Student: What surface does this minibinder cover on its target, a DUF559 domain-containing protein from Planctomycetota?

Target: MQPRKHRIPPEKTAQARSLRRDAPFPERILWRRLRGGQMGGHRFRRQHVVGPYIADFFCPDASLVIELDGLSHEGCHEYDAVRSRYMEDCGLRVVRFSNDEVVQNVDDVVYRIGLEVGLPP

Starting binder: MDLKELFDEVIEEIKKKNPEYAERFKKILEFLYKEAEENEEVKKELLNILEWILKFKEKYPDKKIPEDYLEAAVDFADEVKKEKR

Tutor: A largely helical patch. The target's Phe25, Pro26, Ile29 and Val103 form a hydrophobic centre, bordered by Arg28, Arg32, Arg33, Arg35 and Asp100. Binder helices 3 and 4 lie across it. All structures and binding effects here are predicted, not measured.

Student: Each round makes replacements in the best binder so far, the reference. First, which way would Glu45 to Ser and Phe76 to Thr move binding?

Tutor: Downward, by prediction. Ser45 in helix 3 loses the salt bridge to target Arg28, while Thr76 in helix 4 still packs against that arginine and adds a hydrogen bond. The new bond may not repay the lost charge pair.

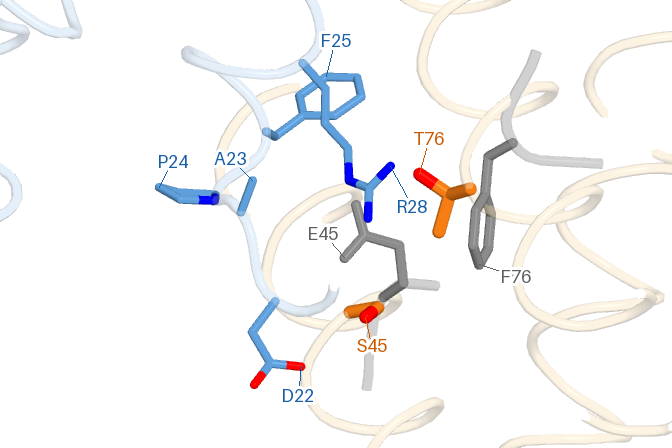
Glu45 to Ser and Phe76 to Thr, with old side chains gray, new ones orange, and target residues, including Phe25 and Arg28, blue. Throughout, dashed lines are the polar contacts of just the one model drawn; the discussion ignores those that don't recur across predictions.

Student: Do Trp52 to Tyr and Asp75 to Asn strengthen or weaken the complex?

Tutor: They weaken the modelled complex. Tyr52 in helix 3 keeps target Phe25, Pro26 and Val103 but loses Asn99. Neutral Asn75 in helix 4 gives up salt bridges to target Arg32 and Arg35, a plausible cost. Links to target Asp100 and Gln104 also go.

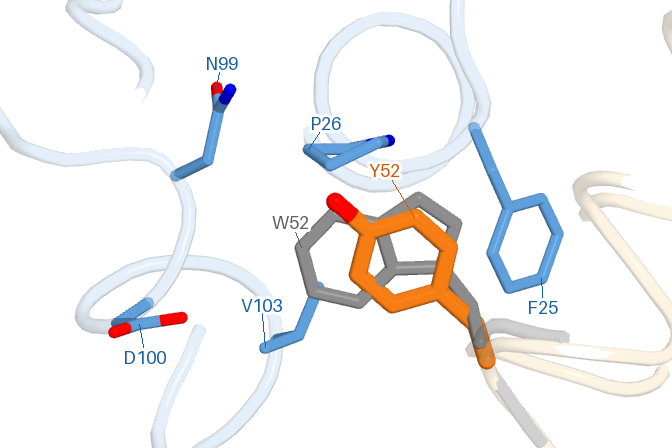
Trp52 to Tyr beside target Phe25, Pro26, Asn99 and Val103.

Student: Would you expect Trp52 to Phe and Asp75 to Pro to help engagement?

Tutor: No, they should hinder it greatly. Phe52 keeps tryptophan's partners, but Pro75 loses both target arginines, and several polar contacts elsewhere disappear. Proline lacks a backbone NH and may distort helix 4.

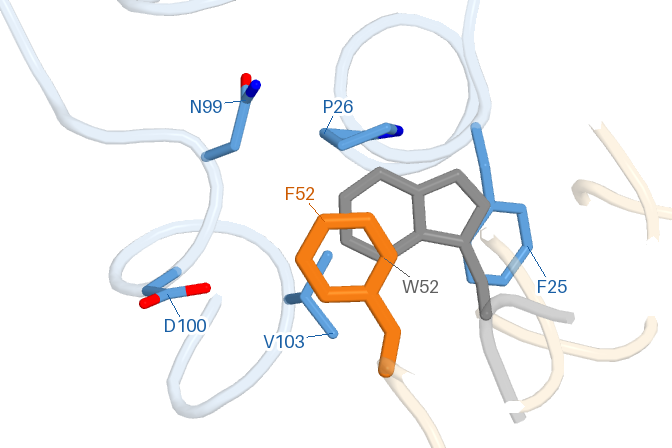
Trp52 to Phe beside target Phe25, Pro26, Asn99 and Val103.

Student: Do Asn48 to Trp and Glu71 to Trp compromise recognition?

Tutor: No, predicted recognition is about the same, so neither is kept. In helix 3, Trp48 trades a hydrogen bond to the target's Phe25 backbone for packing against Ala23. In helix 4, Trp71 rests on target Arg32 without the former salt bridge. Packing may offset the polar losses.

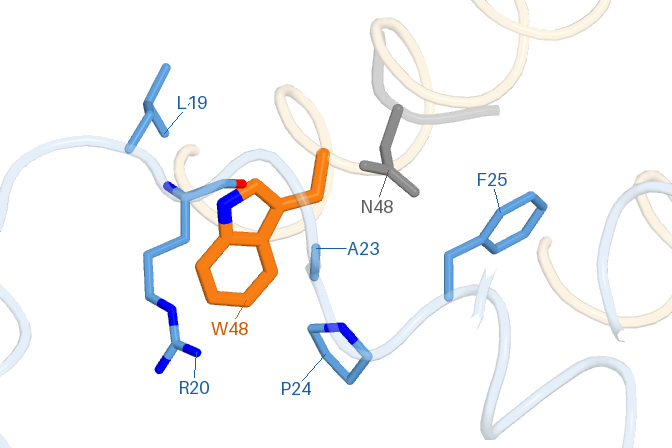
Asn48 to Trp near target Ala23, Pro24 and Phe25.

Student: In what direction, if any, would Glu45 to Gln and Asn48 to Val move binding?

Tutor: Downward, in the model. Gln45 holds target Arg28 through a hydrogen bond instead of a salt bridge. Val48 only grazes target Phe25, and its nonpolar side chain cannot hydrogen-bond to the backbone there.

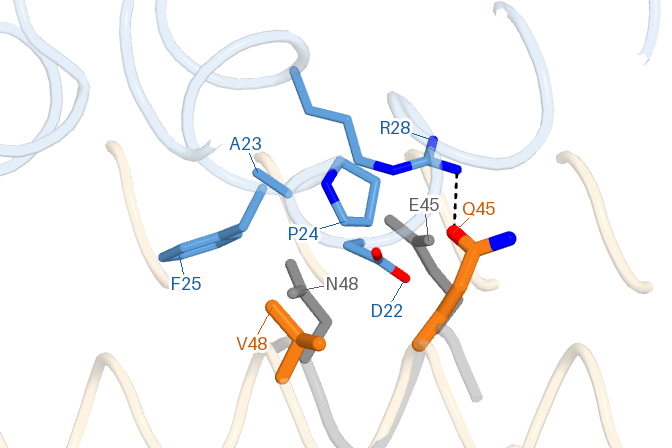
Glu45 to Gln and Asn48 to Val near target Phe25 and Arg28.

Student: Does Glu45 to Gln with Glu71 to Leu strengthen or weaken the complex?

Tutor: It strengthens the predicted complex, and both enter the reference. Gln45 gives up its salt bridge and only brushes target Arg21 and Arg28. Leu71 also loses a salt bridge but still lies against target Arg32. Leucine may suit arginine's hydrocarbon stem, though the contacts don't really explain the gain.

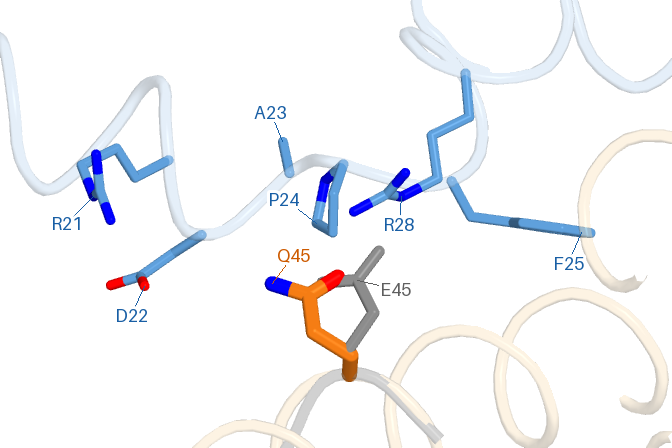
Glu45 to Gln near target Arg21, Asp22 and Arg28.

Student: Should Lys59 to Ala and Tyr69 to Lys help the binder engage?

Tutor: No, they should hinder it severely, and no reliable bound arrangement emerges. In the reference, Lys59 in helix 3 pairs with target Asp100, while Tyr69 in helix 4 covers target Phe25, Ile29 and Val103. A charge on that hydrophobic centre is probably costly.

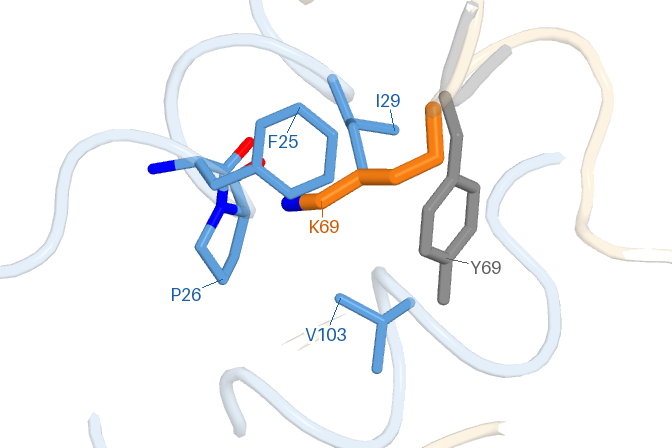
Tyr69 to Lys, with the variant laid onto the earlier pose, near target Phe25, Ile29 and Val103.

Student: Do Lys44 to Arg and Leu71 to Ile compromise recognition?

Tutor: Yes, computed recognition suffers. Arg44 in helix 3 turns a faint contact with target Asp22 into a salt bridge. Ile71 still meets target Arg32, but binder Asp75 stops packing there. Isoleucine's branching near the backbone may fit this helix less well.

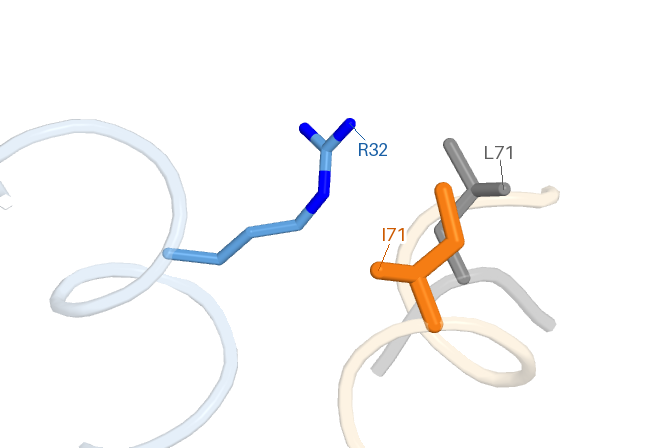
Leu71 to Ile beside target Arg32.

Student: Which way would Trp52 to Tyr and Ala72 to Thr move binding?

Tutor: Upward, by prediction, and both join the reference. Tyr52 again loses only target Asn99. Thr72 in helix 4 meets target Phe25, Arg28 and Ile29 as alanine does, perhaps filling the space better. Binder Gln45 gains a hydrogen bond to the target's Ala23 backbone. This also makes Asn75 the likelier culprit in the second round.

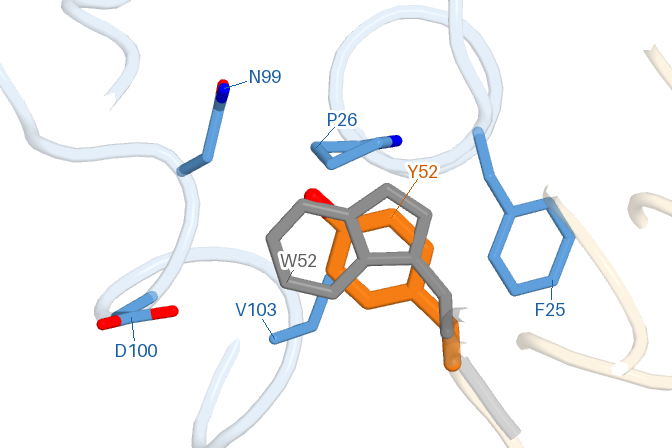
Trp52 to Tyr among target Phe25, Pro26, Asn99 and Val103.

Student: Do Gln45 to Lys and Tyr52 to Ile strengthen or weaken the complex?

Tutor: They are predicted to weaken it sharply, leaving the binder's placement uncertain. The reference's Gln45 hydrogen-bonds to target Arg28 and the backbone of Asp22 and Ala23. Lysine might repel that arginine, and isoleucine may not replace the ring lying on target Phe25 and Pro26.

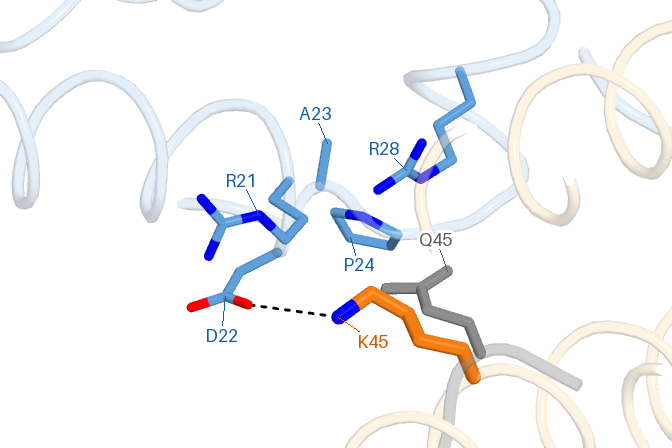
Gln45 to Lys near target Asp22, Ala23 and Arg28.

Student: Would you expect Phe31 to Tyr and Tyr69 to Trp to help?

Tutor: No, modelled engagement seems unaffected, and the reference stands. Position 31 in helix 2 has no lasting target contact either way. Trp69 keeps the packing on target Phe25, Ile29 and Val103 without tyrosine's hydrogen bond to the Val103 backbone, suggesting that the ring matters more.

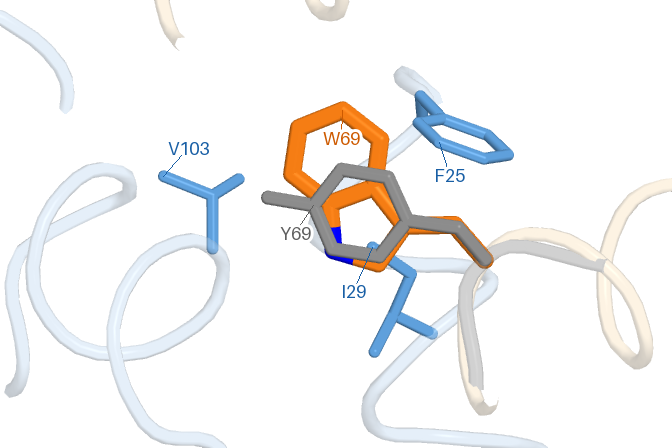
Tyr69 to Trp beside target Phe25, Ile29 and Val103.

Student: Is recognition compromised by Asn48 to Leu and Ala73 to Thr?

Tutor: No, it is predicted to stay about level, and neither is adopted. Leu48 loses the bond to the target's Phe25 backbone, while position 73 in helix 4 skims that residue before and after. The bond therefore seems dispensable here.

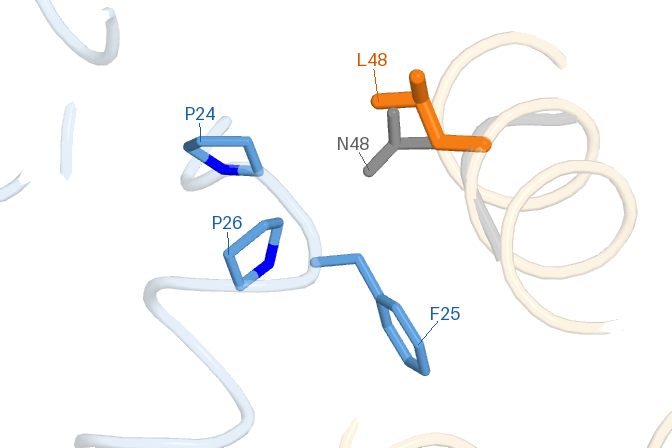
Asn48 to Leu near target Pro24, Phe25 and Pro26.

Student: In what direction would Ile49 to Ala and Glu79 to Lys move binding?

Tutor: Downward, as computed. Ala49 in helix 3 still touches target Phe25, with less surface to offer. Lys79 in helix 4 reaches the target's Arg21 backbone, but replaces a salt bridge to Arg28 with a nearby like charge. Either could hurt.

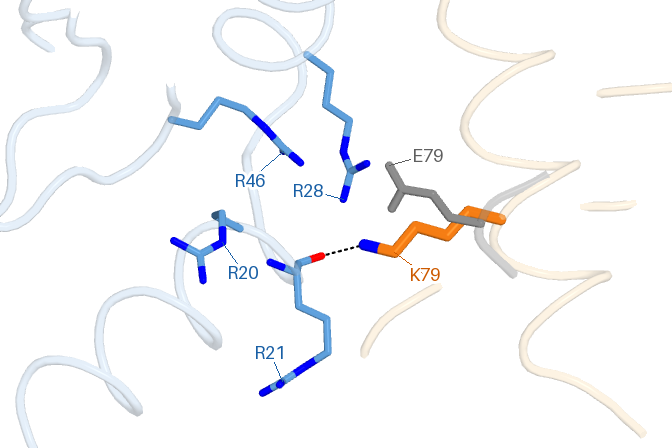
Glu79 to Lys near target Arg21, Arg28 and Arg46.

Student: Do Tyr52 to Met and Glu79 to Ala make the complex stronger or weaker?

Tutor: Much weaker, in the model. Met52 keeps target Phe25 and Val103 but loses Pro26, and Ala79 cannot pair with target Arg28. Binder Gln45, Asn48 and Asp68 also lose polar contacts, suggesting a wider loosening.

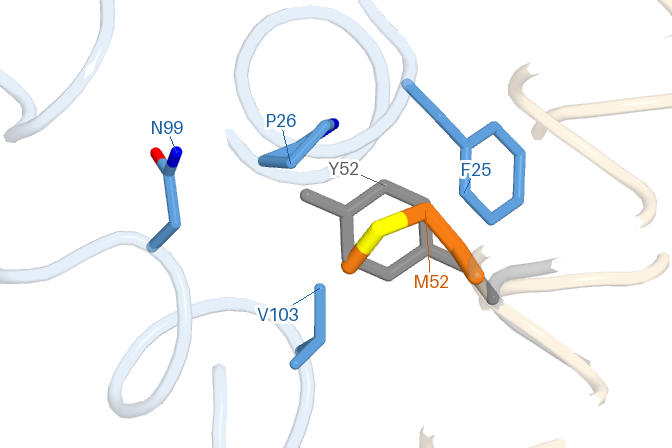
Tyr52 to Met beside target Phe25, Pro26 and Val103.

Student: Should Glu41 to Asp and Thr72 to Tyr help engagement?

Tutor: No, they should hinder it greatly. In helix 3, Asp41 escapes the like charge of target Asp22 and grazes Leu19. Tyr72 keeps threonine's partners, but binder Gln45 and Asn48 lose their bonds to the target backbone. The bulky ring may wedge the surfaces apart.

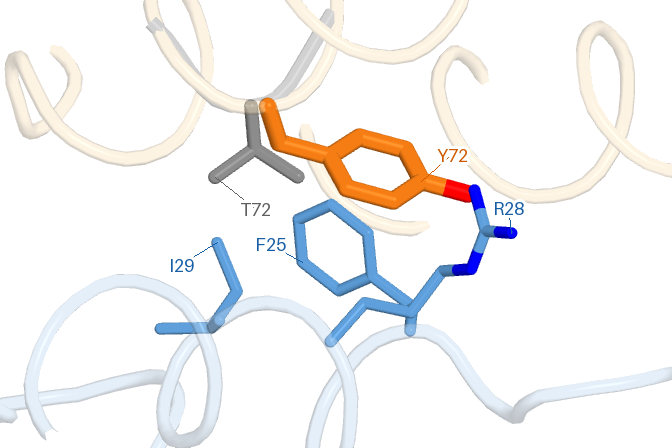
Thr72 to Tyr, with the old binder laid onto the new pose, near target Phe25, Arg28 and Ile29.

Student: Do Gln45 to Ser and Phe56 to Asn compromise recognition?

Tutor: Yes, severely by prediction, with no dependable docking. Serine is probably too short for glutamine's hydrogen bonds. Phe56 in helix 3 hardly reaches target Val103, but might support the binder's own fold.

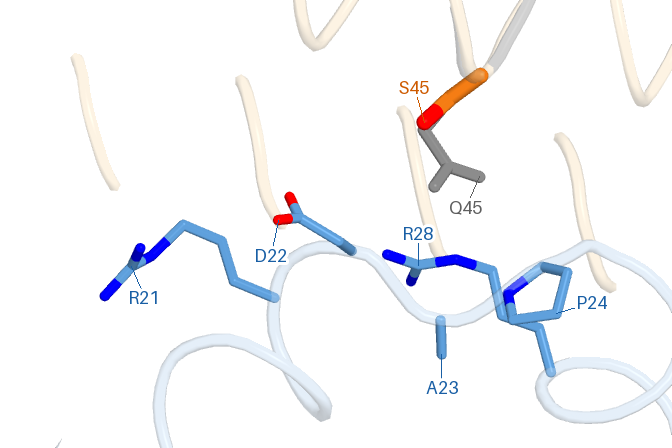
Gln45 to Ser, with the variant laid onto the earlier pose, near target Asp22, Ala23 and Arg28.

Student: Where would Gln45 to Asp and Thr72 to Tyr move binding?

Tutor: Far downward, as modelled. Asp45 keeps none of glutamine's contacts. Tyr72 retains its packing, but binder Asn48 loses its backbone bond and Tyr69 leaves target Ile29. Crowding at 72 again seems plausible, though neither round isolates it.

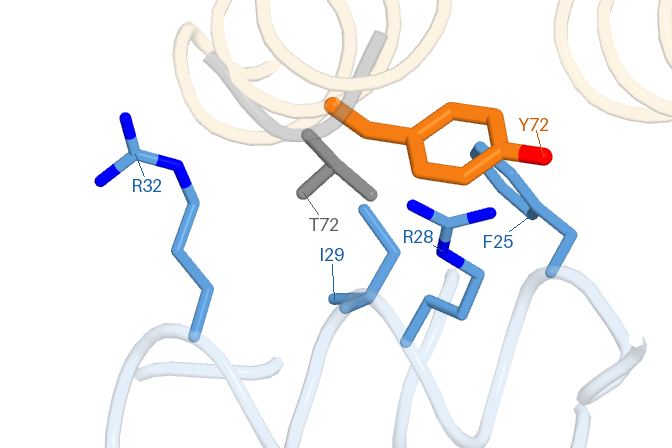
Thr72 to Tyr beside target Phe25, Arg28, Ile29 and Arg32.

Student: Do Lys59 to Gln and Asp68 to Tyr strengthen or weaken the complex?

Tutor: Neither, by prediction, so the reference stays. Position 59 switches from packing against target Gln104 to hydrogen-bonding with it. In helix 4, Tyr68 trades salt bridges with target Arg32 and Arg33 for added packing on Ile29 and Val103 and backbone bonds from Val103 to Val106. The exchange may be roughly even.

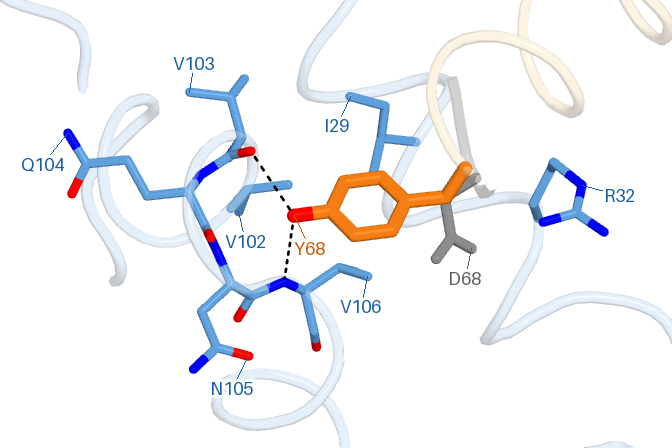
Asp68 to Tyr near target Ile29, Arg32, Val103 and Val106.

Student: Would you expect Asn48 to Trp and Asp68 to Trp to help?

Tutor: No, they should hinder engagement greatly. Trp48 swaps its backbone bond for packing against target Pro24. Trp68 gives up the salt bridges, lying against target Ile29 and Gln104 to Val106 and bonding to the Val103 backbone. Two large rings may be hard to fit, but the contacts leave the size of the drop unexplained.

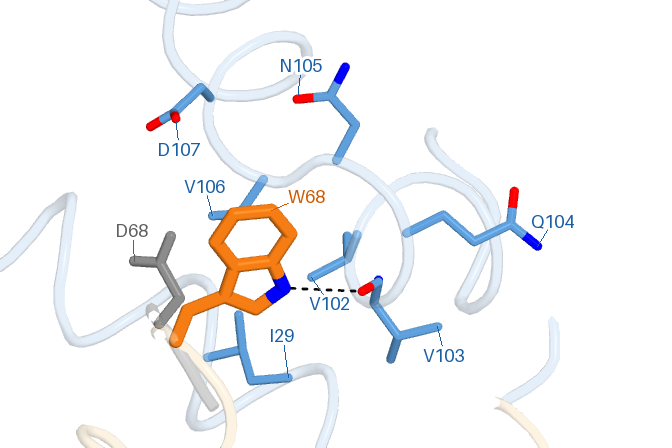
Asp68 to Trp near target Ile29 and Val103 to Asp107.

Student: Which design comes out best overall?

Tutor: The one carrying Glu45 to Gln, Trp52 to Tyr, Glu71 to Leu and Ala72 to Thr. Its predicted binding is far better than the starting design's, and its interface is modelled with confidence.

Final binder: MDLKELFDEVIEEIKKKNPEYAERFKKILEFLYKEAEENEEVKKQLLNILEYILKFKEKYPDKKIPEDYLLTAVDFADEVKKEKR

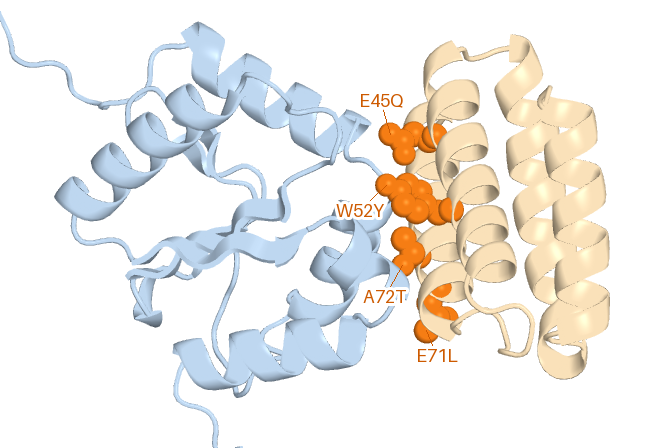
The final complex, with the target pale blue, the binder pale orange, and side chains that differ from the start as orange spheres.

Student: What does this target want from a binder?

Tutor: Since replacements come in pairs, individual roles are inferred. The predictions favor aromatic rings at binder positions 52 and 69 over the target's hydrophobic centre, supported by Ile49 and a compact residue such as threonine at 72. At the rim, they favor Gln45 for hydrogen bonds to the target backbone, Leu71 against target Arg32, and acids at 75 and 79 facing target Arg35 and Arg28. Positions 48 and 68 accept some alternatives, but not tryptophan at both. The predictions argue against lysine at 45, 69 or 79, short side chains at 45, nonaromatic ones at 52, a bulky ring at 72, and proline at 75.